Biochemist: The target is a bacterial PTS sugar transporter subunit IIA: MTLAEILNEDVIEVALKAKNKEEVLVEMVDLLKKGGKIKDKEEILRVVKSREELMSTAIGNGIAIPHGRSNCIDKVVAAFGKSEEGIEDFSSSDKKPVYLIFLLVVPEDNSGVNVKVLARISRLLKHNYFRELLIKTKTSQEVLSLIKKEEAKHL
The starting nanobody is: EVQLQESGGGLVQAGGSLRLSCAASGSISDFDALGWYRQAPGKQREVVAVINYFGLTEYVDSVKGRFTISRDNAKNTVYLQMNSLKPEDTAVYYCNVVRGYGPGGEEWGKGTLVTVSS

Modelled complex:
Amino acid sequence: MTLAEILNEDVIEVALKAKNKEEVLVEMVDLLKKGGKIKDKEEILRVVKSREELMSTAIGNGIAIPHGRSNCIDKVVAAFGKSEEGIEDFSSSDKKPVYLIFLLVVPEDNSGVNVKVLARISRLLKHNYFRELLIKTKTSQEVLSLIKKEEAKHL
Amino acid sequence: EVQLQESGGGLVQAGGSLRLSCAASGSISDFDALGWYRQAPGKQREVVAVINYFGLTEYVDSVKGRFTISRDNAKNTVYLQMNSLKPEDTAVYYCNVVRGYGPGGEEWGKGTLVTVSS
Repeated sequence: MTLAEILNEDVIEVALKAKNKEEVLVEMVDLLKKGGKIKDKEEILRVVKSREELMSTAIGNGIAIPHGRSNCIDKVVAAFGKSEEGIEDFSSSDKKPVYLIFLLVVPEDNSGVNVKVLARISRLLKHNYFRELLIKTKTSQEVLSLIKKEEAKHL
Repeated sequence: EVQLQESGGGLVQAGGSLRLSCAASGSISDFDALGWYRQAPGKQREVVAVINYFGLTEYVDSVKGRFTISRDNAKNTVYLQMNSLKPEDTAVYYCNVVRGYGPGGEEWGKGTLVTVSS
């Protein structure tokens, strides 16, 4: 399972309107709902917020990976969002604003699906050149194309 | 290819603690994810804890607040600190590393047995 298989244009937003962490989480879950990936946005928002409250998912280098587990979905769903102005209250350890957000929601199971998806996100985002390419995107089609091309290099 | 060797398993009373170690034969600094899994007799192997390249951690609900995954890249070692152990934690624990998508992108240790007596 690749990120390109999980994502489509409807769950990609290159110009998030959110100005803080709470608004980012709401807008990202709304993306999943509008993209037809979830039915119960309130439940999904609850599990994502609950995970974020335990420990921030901002990982430095302008990246956050908000995520949660829910029995309301039967397959992995994801959304990508980009903030042009940056979100400062994610509490990243490097104290930089967050610009790139991957929202991930996985079914409740213990087989390790979350390990594989998190590993795939890590493989893409550990390279500065790829992070810079994502920052420069202007359309959801560009984001999807970049992700598909970069994943193909690692298959 | 990287070889993984777990250690630190054993018999412990309920409420006790163990620290598992997983020594890698090479550098772990560039892996996409590191994890601990466990398998009780007659059950499917399940994820216990994972730490990704950036240090983001995840735990199965049954161990949250009791177990802590960590890594020491200088020693090429991943750890699982297990506190407040319960009989339900009895299993063979496996170390896992991920560095790619294909068949050669995942490596497993041989496992270490943890037995928690009541």
How does it sit?

Structural biologist: Numbering sequentially along each chain, CDR1 and CDR3 meet the target helix bearing Ala119, Arg123 and Lys126. CDR2 reaches across to target Ile59 and His67, and the framework touches the target's Asn110 loop. All structures, and all verdicts on binding, are computed rather than measured.

Biochemist: What does R99A+G100R in CDR3 do?

Structural biologist: It is predicted to impair binding. Ala99 keeps the backbone hydrogen bond to target Arg123, while Arg100 only grazes that residue, as glycine did. The contacts leave the loss unexplained.

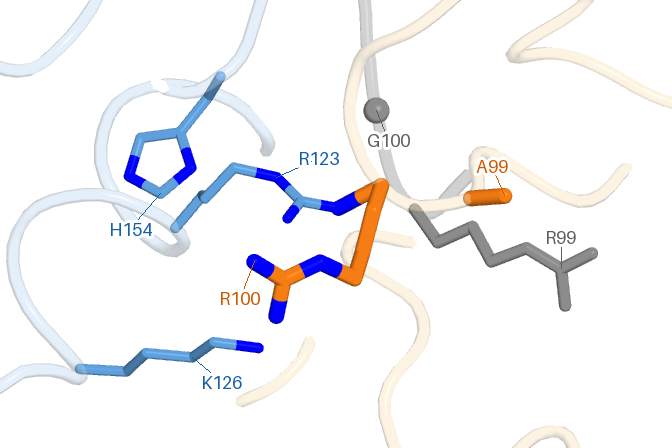
R99A and G100R near target Arg123, with old side chains gray, new ones orange and target residues blue. Throughout, dashed lines are the polar contacts of just the one model drawn; a bond that most other predictions lack is treated as absent in the text.

Biochemist: And N52F+V98L, in CDR2 and CDR3?

Structural biologist: Predicted binding is far stronger, making this the current lead. Phe52 trades a hydrogen bond to target Ser122 for packing against Val115, Leu118 and Ala119, while Leu98 moves from target Ala119 to Lys116. Covering that hydrophobic patch plausibly helps, though the mutations aren't separated.

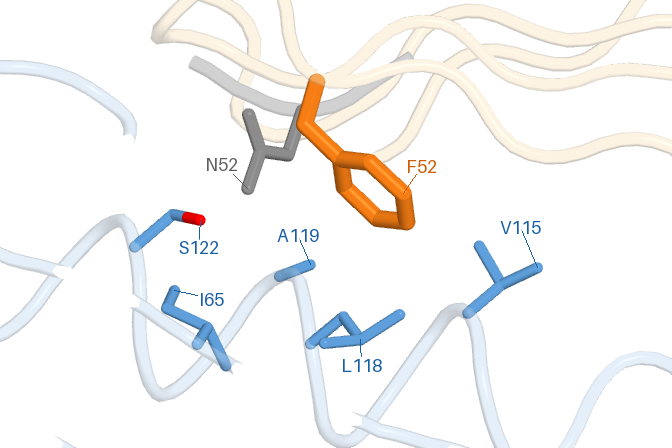
N52F beside target Val115, Leu118 and Ala119.

Biochemist: Next, D30W+F52Y+Y101D, spanning all three loops?

Structural biologist: Predicted binding is essentially unchanged, so the lead stays. Trp30 replaces a salt bridge to target Lys126 with packing and a backbone hydrogen bond. Tyr52 packs like phenylalanine, and Asp101 exchanges packing for salt bridges to target Arg120 and Arg123. These trades may cancel.

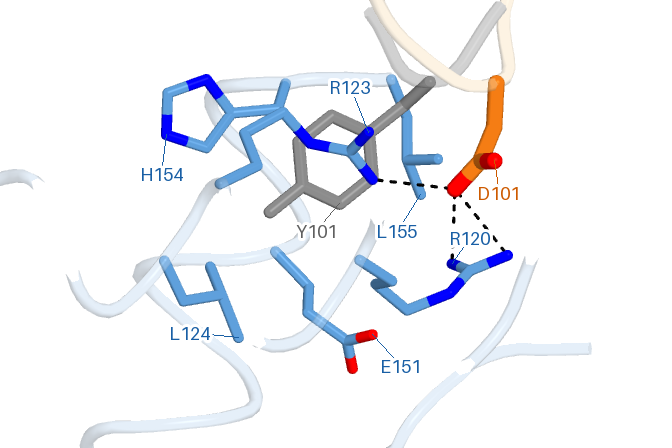
Y101D near target Arg120 and Arg123.

Biochemist: What about Y53F+F54I in CDR2, together with Y101F?

Structural biologist: This candidate is predicted to improve binding and becomes the current lead. Phe53 and Ile54 gain backbone hydrogen bonds to target Ser122 while still contacting Lys126. Phe101 leaves the target's C-terminus and lies along Ala119, Arg120 and Arg123. The loops may fit the helix better, although framework hydrogen bonds to target Asn110 disappear.

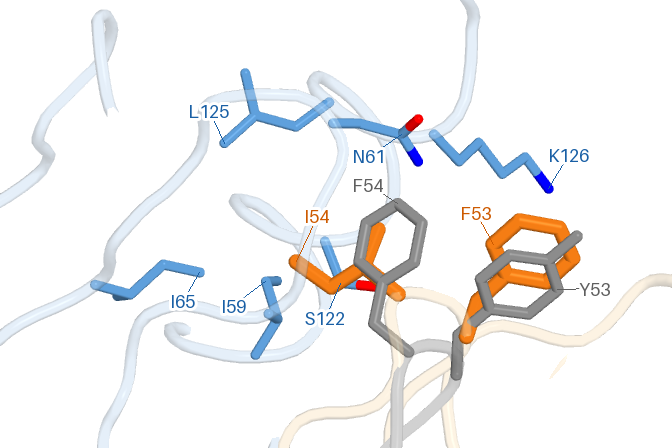
Y53F and F54I around target Ile59, Ser122 and Lys126.

Biochemist: How does L56G+E58Y in CDR2 fare?

Structural biologist: Predicted binding is much weaker. Gly56 gives up leucine's packing against target Thr57, Ile59, His67 and Leu118. Tyr58 touches target Val115 but loses glutamate's bonds to Arg51 and His67. The pose shifts, suggesting this stretch anchors the loop.

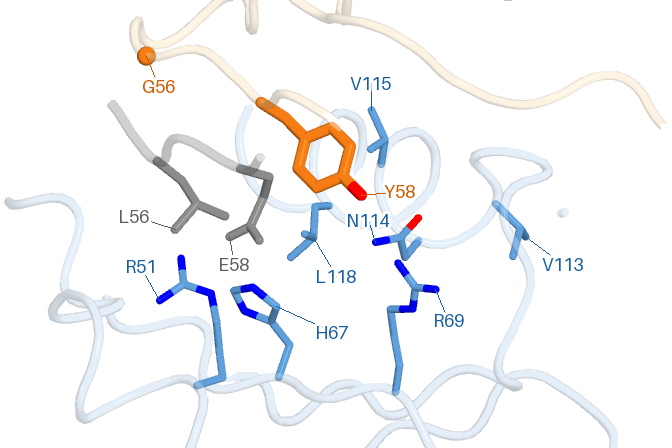
L56G and E58Y near target Arg51, His67 and Leu118.

Biochemist: And D30Q+R99H, in CDR1 and CDR3?

Structural biologist: They leave predicted binding about level, and aren't kept. Gln30 drops the salt bridge to target Lys126, and His99 preserves the backbone bond to Arg123. That bridge looks dispensable.

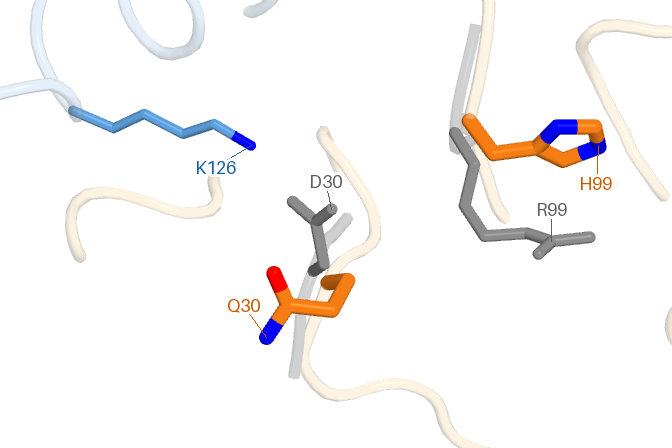
D30Q and R99H, with target Lys126.

Biochemist: What of D30E+F31L in CDR1, with G55I in CDR2?

Structural biologist: They are predicted to impair binding severely. Glu30 hardly reaches target Lys126, and Leu31 loses its faint contact there. Ile55 now rests on target Ile59, but Ile54 leaves it and the backbone bonds to Ser122 vanish. Replacing glycine may distort the turn.

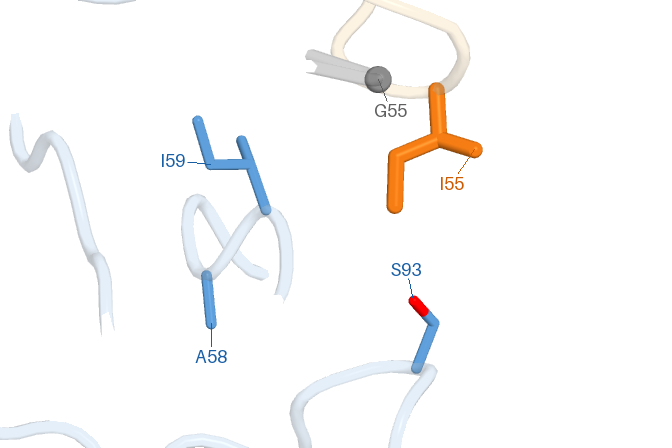
G55I beside target Ile59.

Biochemist: Then F52L+Y59K, both in CDR2?

Structural biologist: Predicted binding weakens. Leu52 keeps target Leu118 and Ala119 but loses Val115, and CDR2's bonds to Ser122 go. Binder position 59 scarcely touches the target either way, so the smaller side chain at 52 is the likelier cause.

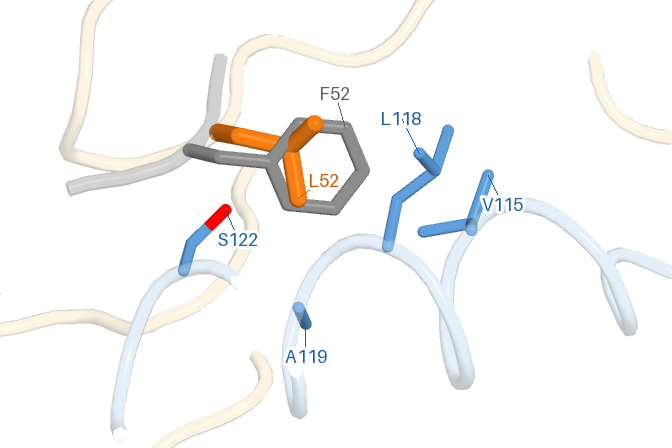
F52L facing target Val115, Leu118 and Ala119.

Biochemist: How about I54Y+E58F+G100A?

Structural biologist: That combination is predicted to impair binding. Tyr54 retains target Ile59 and Ser122 but leaves Lys126, and Phe58 abandons target Arg51, His67 and Leu118 for Arg69. Ala100 gains contacts with target Ala119 and Arg120, apparently too little to compensate.

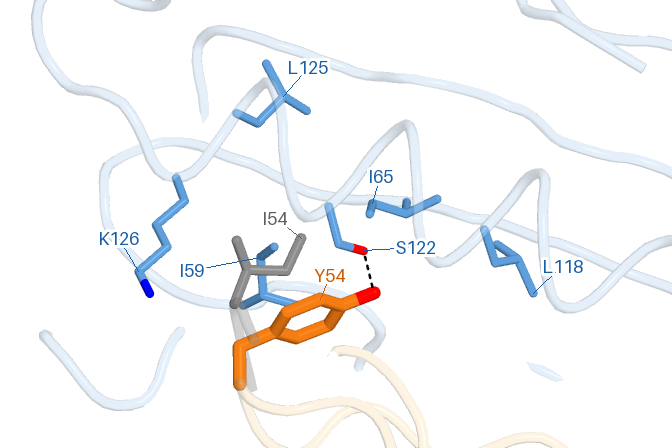
I54Y among target Ile59, Ser122 and Lys126.

Biochemist: And D32N in CDR1, with F53L+I54D?

Structural biologist: Predicted binding is far weaker. Asn32 reduces a salt bridge with target Arg123 to a hydrogen bond, and Leu53 loses the backbone bond to Ser122. Asp54 puts a charge against hydrophobic target Ile59, where shedding water is probably costly.

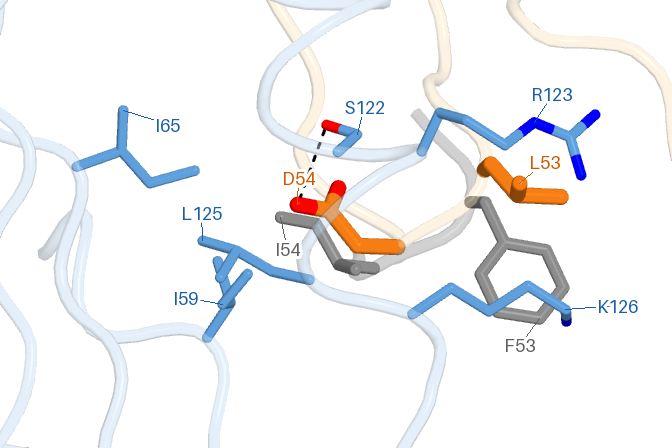
F53L and I54D near target Ile59, Ser122 and Arg123.

Biochemist: What happens with D32Q+I54H+F101D?

Structural biologist: The candidate has weaker predicted binding. Gln32 loses the salt bridge to target Arg123, and His54 loses packing on Ser122 and Lys126. Asp101 pairs with target Arg120 and Arg123 but leaves Ala119, so charge pairing there doesn't rescue the combination.

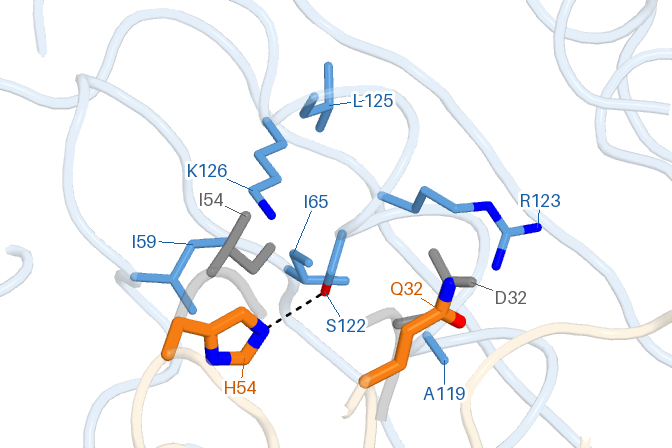
D32Q and I54H near target Ile59, Ser122 and Arg123.

Biochemist: And D32Q+F53D?

Structural biologist: The pair is predicted to impair binding. Gln32 merely rests against target Arg123. Asp53 forms a salt bridge to target Lys126, but Asp30 loses its own, and phenylalanine's packing and backbone bond disappear. The exchange seems a poor one.

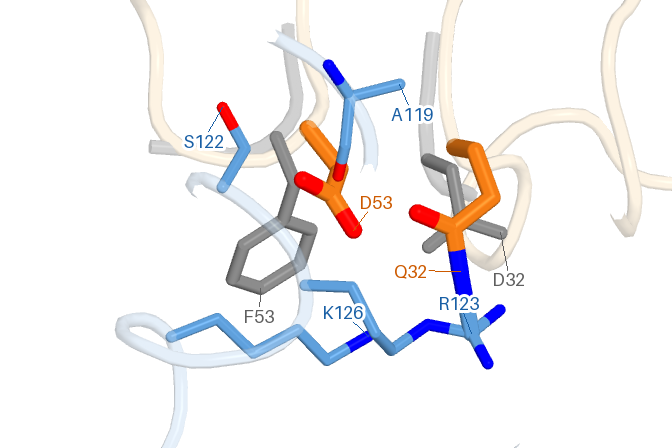
D32Q and F53D beside target Arg123 and Lys126.

Biochemist: What about V50A+E58I in CDR2?

Structural biologist: Predicted binding is stronger, and this becomes the current lead. Ala50 still touches target Val115. Ile58 forgoes glutamate's polar bonds but packs against target His67 and Leu118, and the framework regains its hydrogen bonds to Asn110. Compact nonpolar side chains may let this edge settle closer.

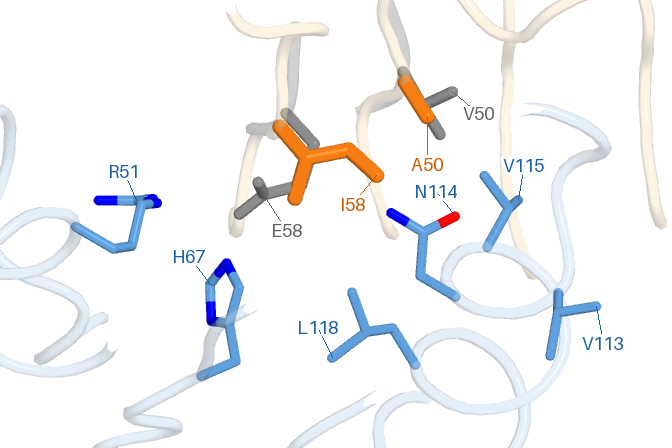
V50A and E58I near target His67, Val115 and Leu118.

Biochemist: Next, A33W in CDR1 with F101Q?

Structural biologist: Predicted binding is much weaker, and no reliable pose emerges, so new contacts are unknown. Ala33 lay near target Val115 and Ala119, where tryptophan may not fit, and Gln101 removes the ring that covered target Arg120 and Arg123.

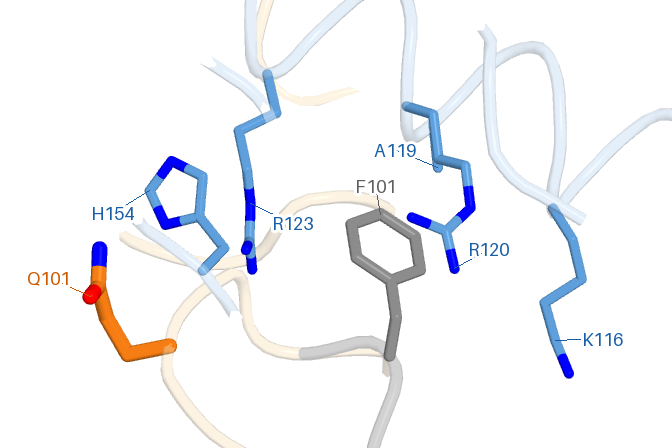
F101Q near target Arg120 and Arg123, with the variant laid onto the earlier design's pose.

Biochemist: How does F53K+L98Y do?

Structural biologist: It is predicted to impair binding. Lys53 still lies against target Lys126, bringing like charges together, and loses the backbone bond to Ser122. Tyr98 keeps target Lys116 and adds Ala119, which Phe101 loses, perhaps through crowding.

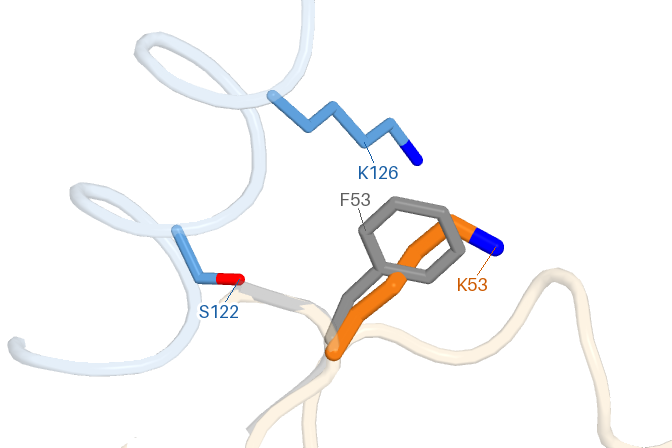
F53K beside target Ser122 and Lys126.

Biochemist: And L56I+L98D+F101Q?

Structural biologist: Predicted binding falls sharply. In a shifted pose, Ile56 swaps target Thr57 and Ile59 for Leu104 and Val106. Asp98 forms salt bridges to target Lys116 and Arg123, while Gln101 leaves the helix for His154. Polar contacts seem not to replace CDR3's lost packing.

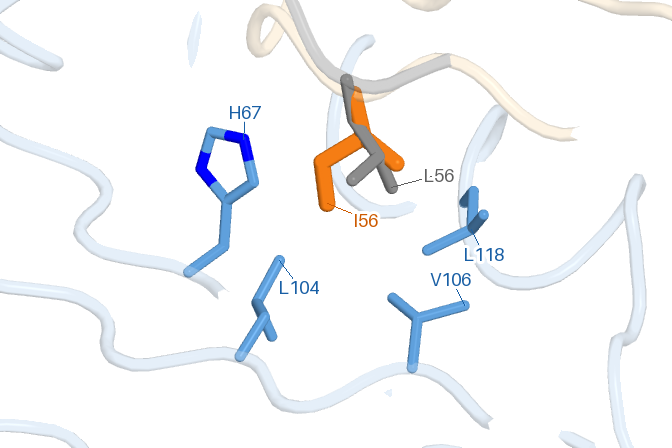
L56I among target His67, Leu104, Val106 and Leu118, with the old binder laid onto the new pose.

Biochemist: What about F53Q+G55V?

Structural biologist: Predicted binding is weaker. Gln53 retains phenylalanine's contacts, and Val55, like glycine, only brushes target Ile59. However, Leu56 loses target Thr57 and His67, which may again reflect a disturbed turn.

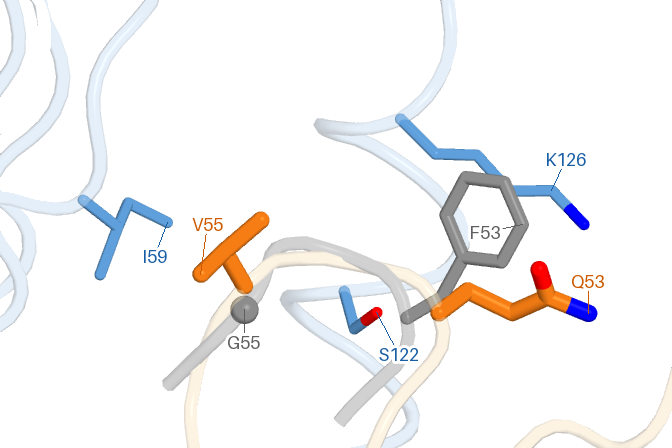
F53Q and G55V near target Ile59, Ser122 and Lys126.

Biochemist: And F52Y with E106Y in CDR3?

Structural biologist: They are predicted to impair binding greatly. Tyr52 keeps its packing and adds a hydrogen bond to target Val115's backbone. Tyr106 replaces the salt bridge to target Lys116 with packing and a bond to Gly112's backbone. Tyr52 appeared earlier in a neutral candidate, so I suspect the loss of Glu106, though it isn't isolated.

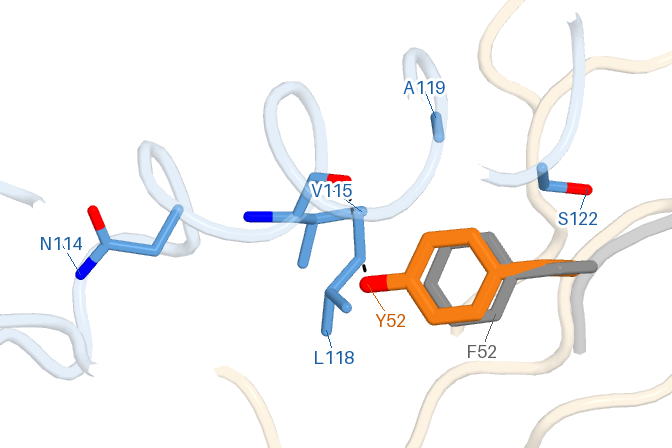
F52Y against target Val115, Leu118 and Ala119.

Biochemist: Which design is best overall?

Structural biologist: The one carrying V50A+N52F+Y53F+F54I+E58I+V98L+Y101F, with a confidently modelled interface and far stronger predicted binding than the start: EVQLQESGGGLVQAGGSLRLSCAASGSISDFDALGWYRQAPGKQREVVAAIFFIGLTIYVDSVKGRFTISRDNAKNTVYLQMNSLKPEDTAVYYCNVLRGFGPGGEEWGKGTLVTVSS

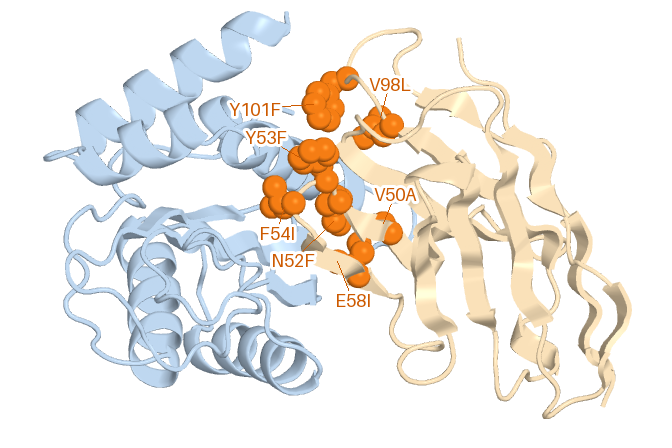
The final complex, target pale blue and binder pale orange, with side chains that differ from the start as orange spheres.

Biochemist: So what does this target want?

Structural biologist: The predictions favor a nonpolar CDR2: Phe52 over target Val115, Leu118 and Ala119; Phe53 and Ile54 with backbone bonds to target Ser122; and Leu56 and Ile58 against target His67 and Leu118. In CDR3, they favor Leu98 and Phe101 along the target's lysine and arginine side chains, with binder Asp32 and Glu106 pairing with target Arg123 and Lys116. Binder positions 30 and 99 appear more tolerant.

They disfavor replacing Gly55 or Leu56, bulk at binder position 33, aromatics at 58, and polar residues at 53 or 54. Since every candidate combines mutations, these preferences for individual positions remain inferences.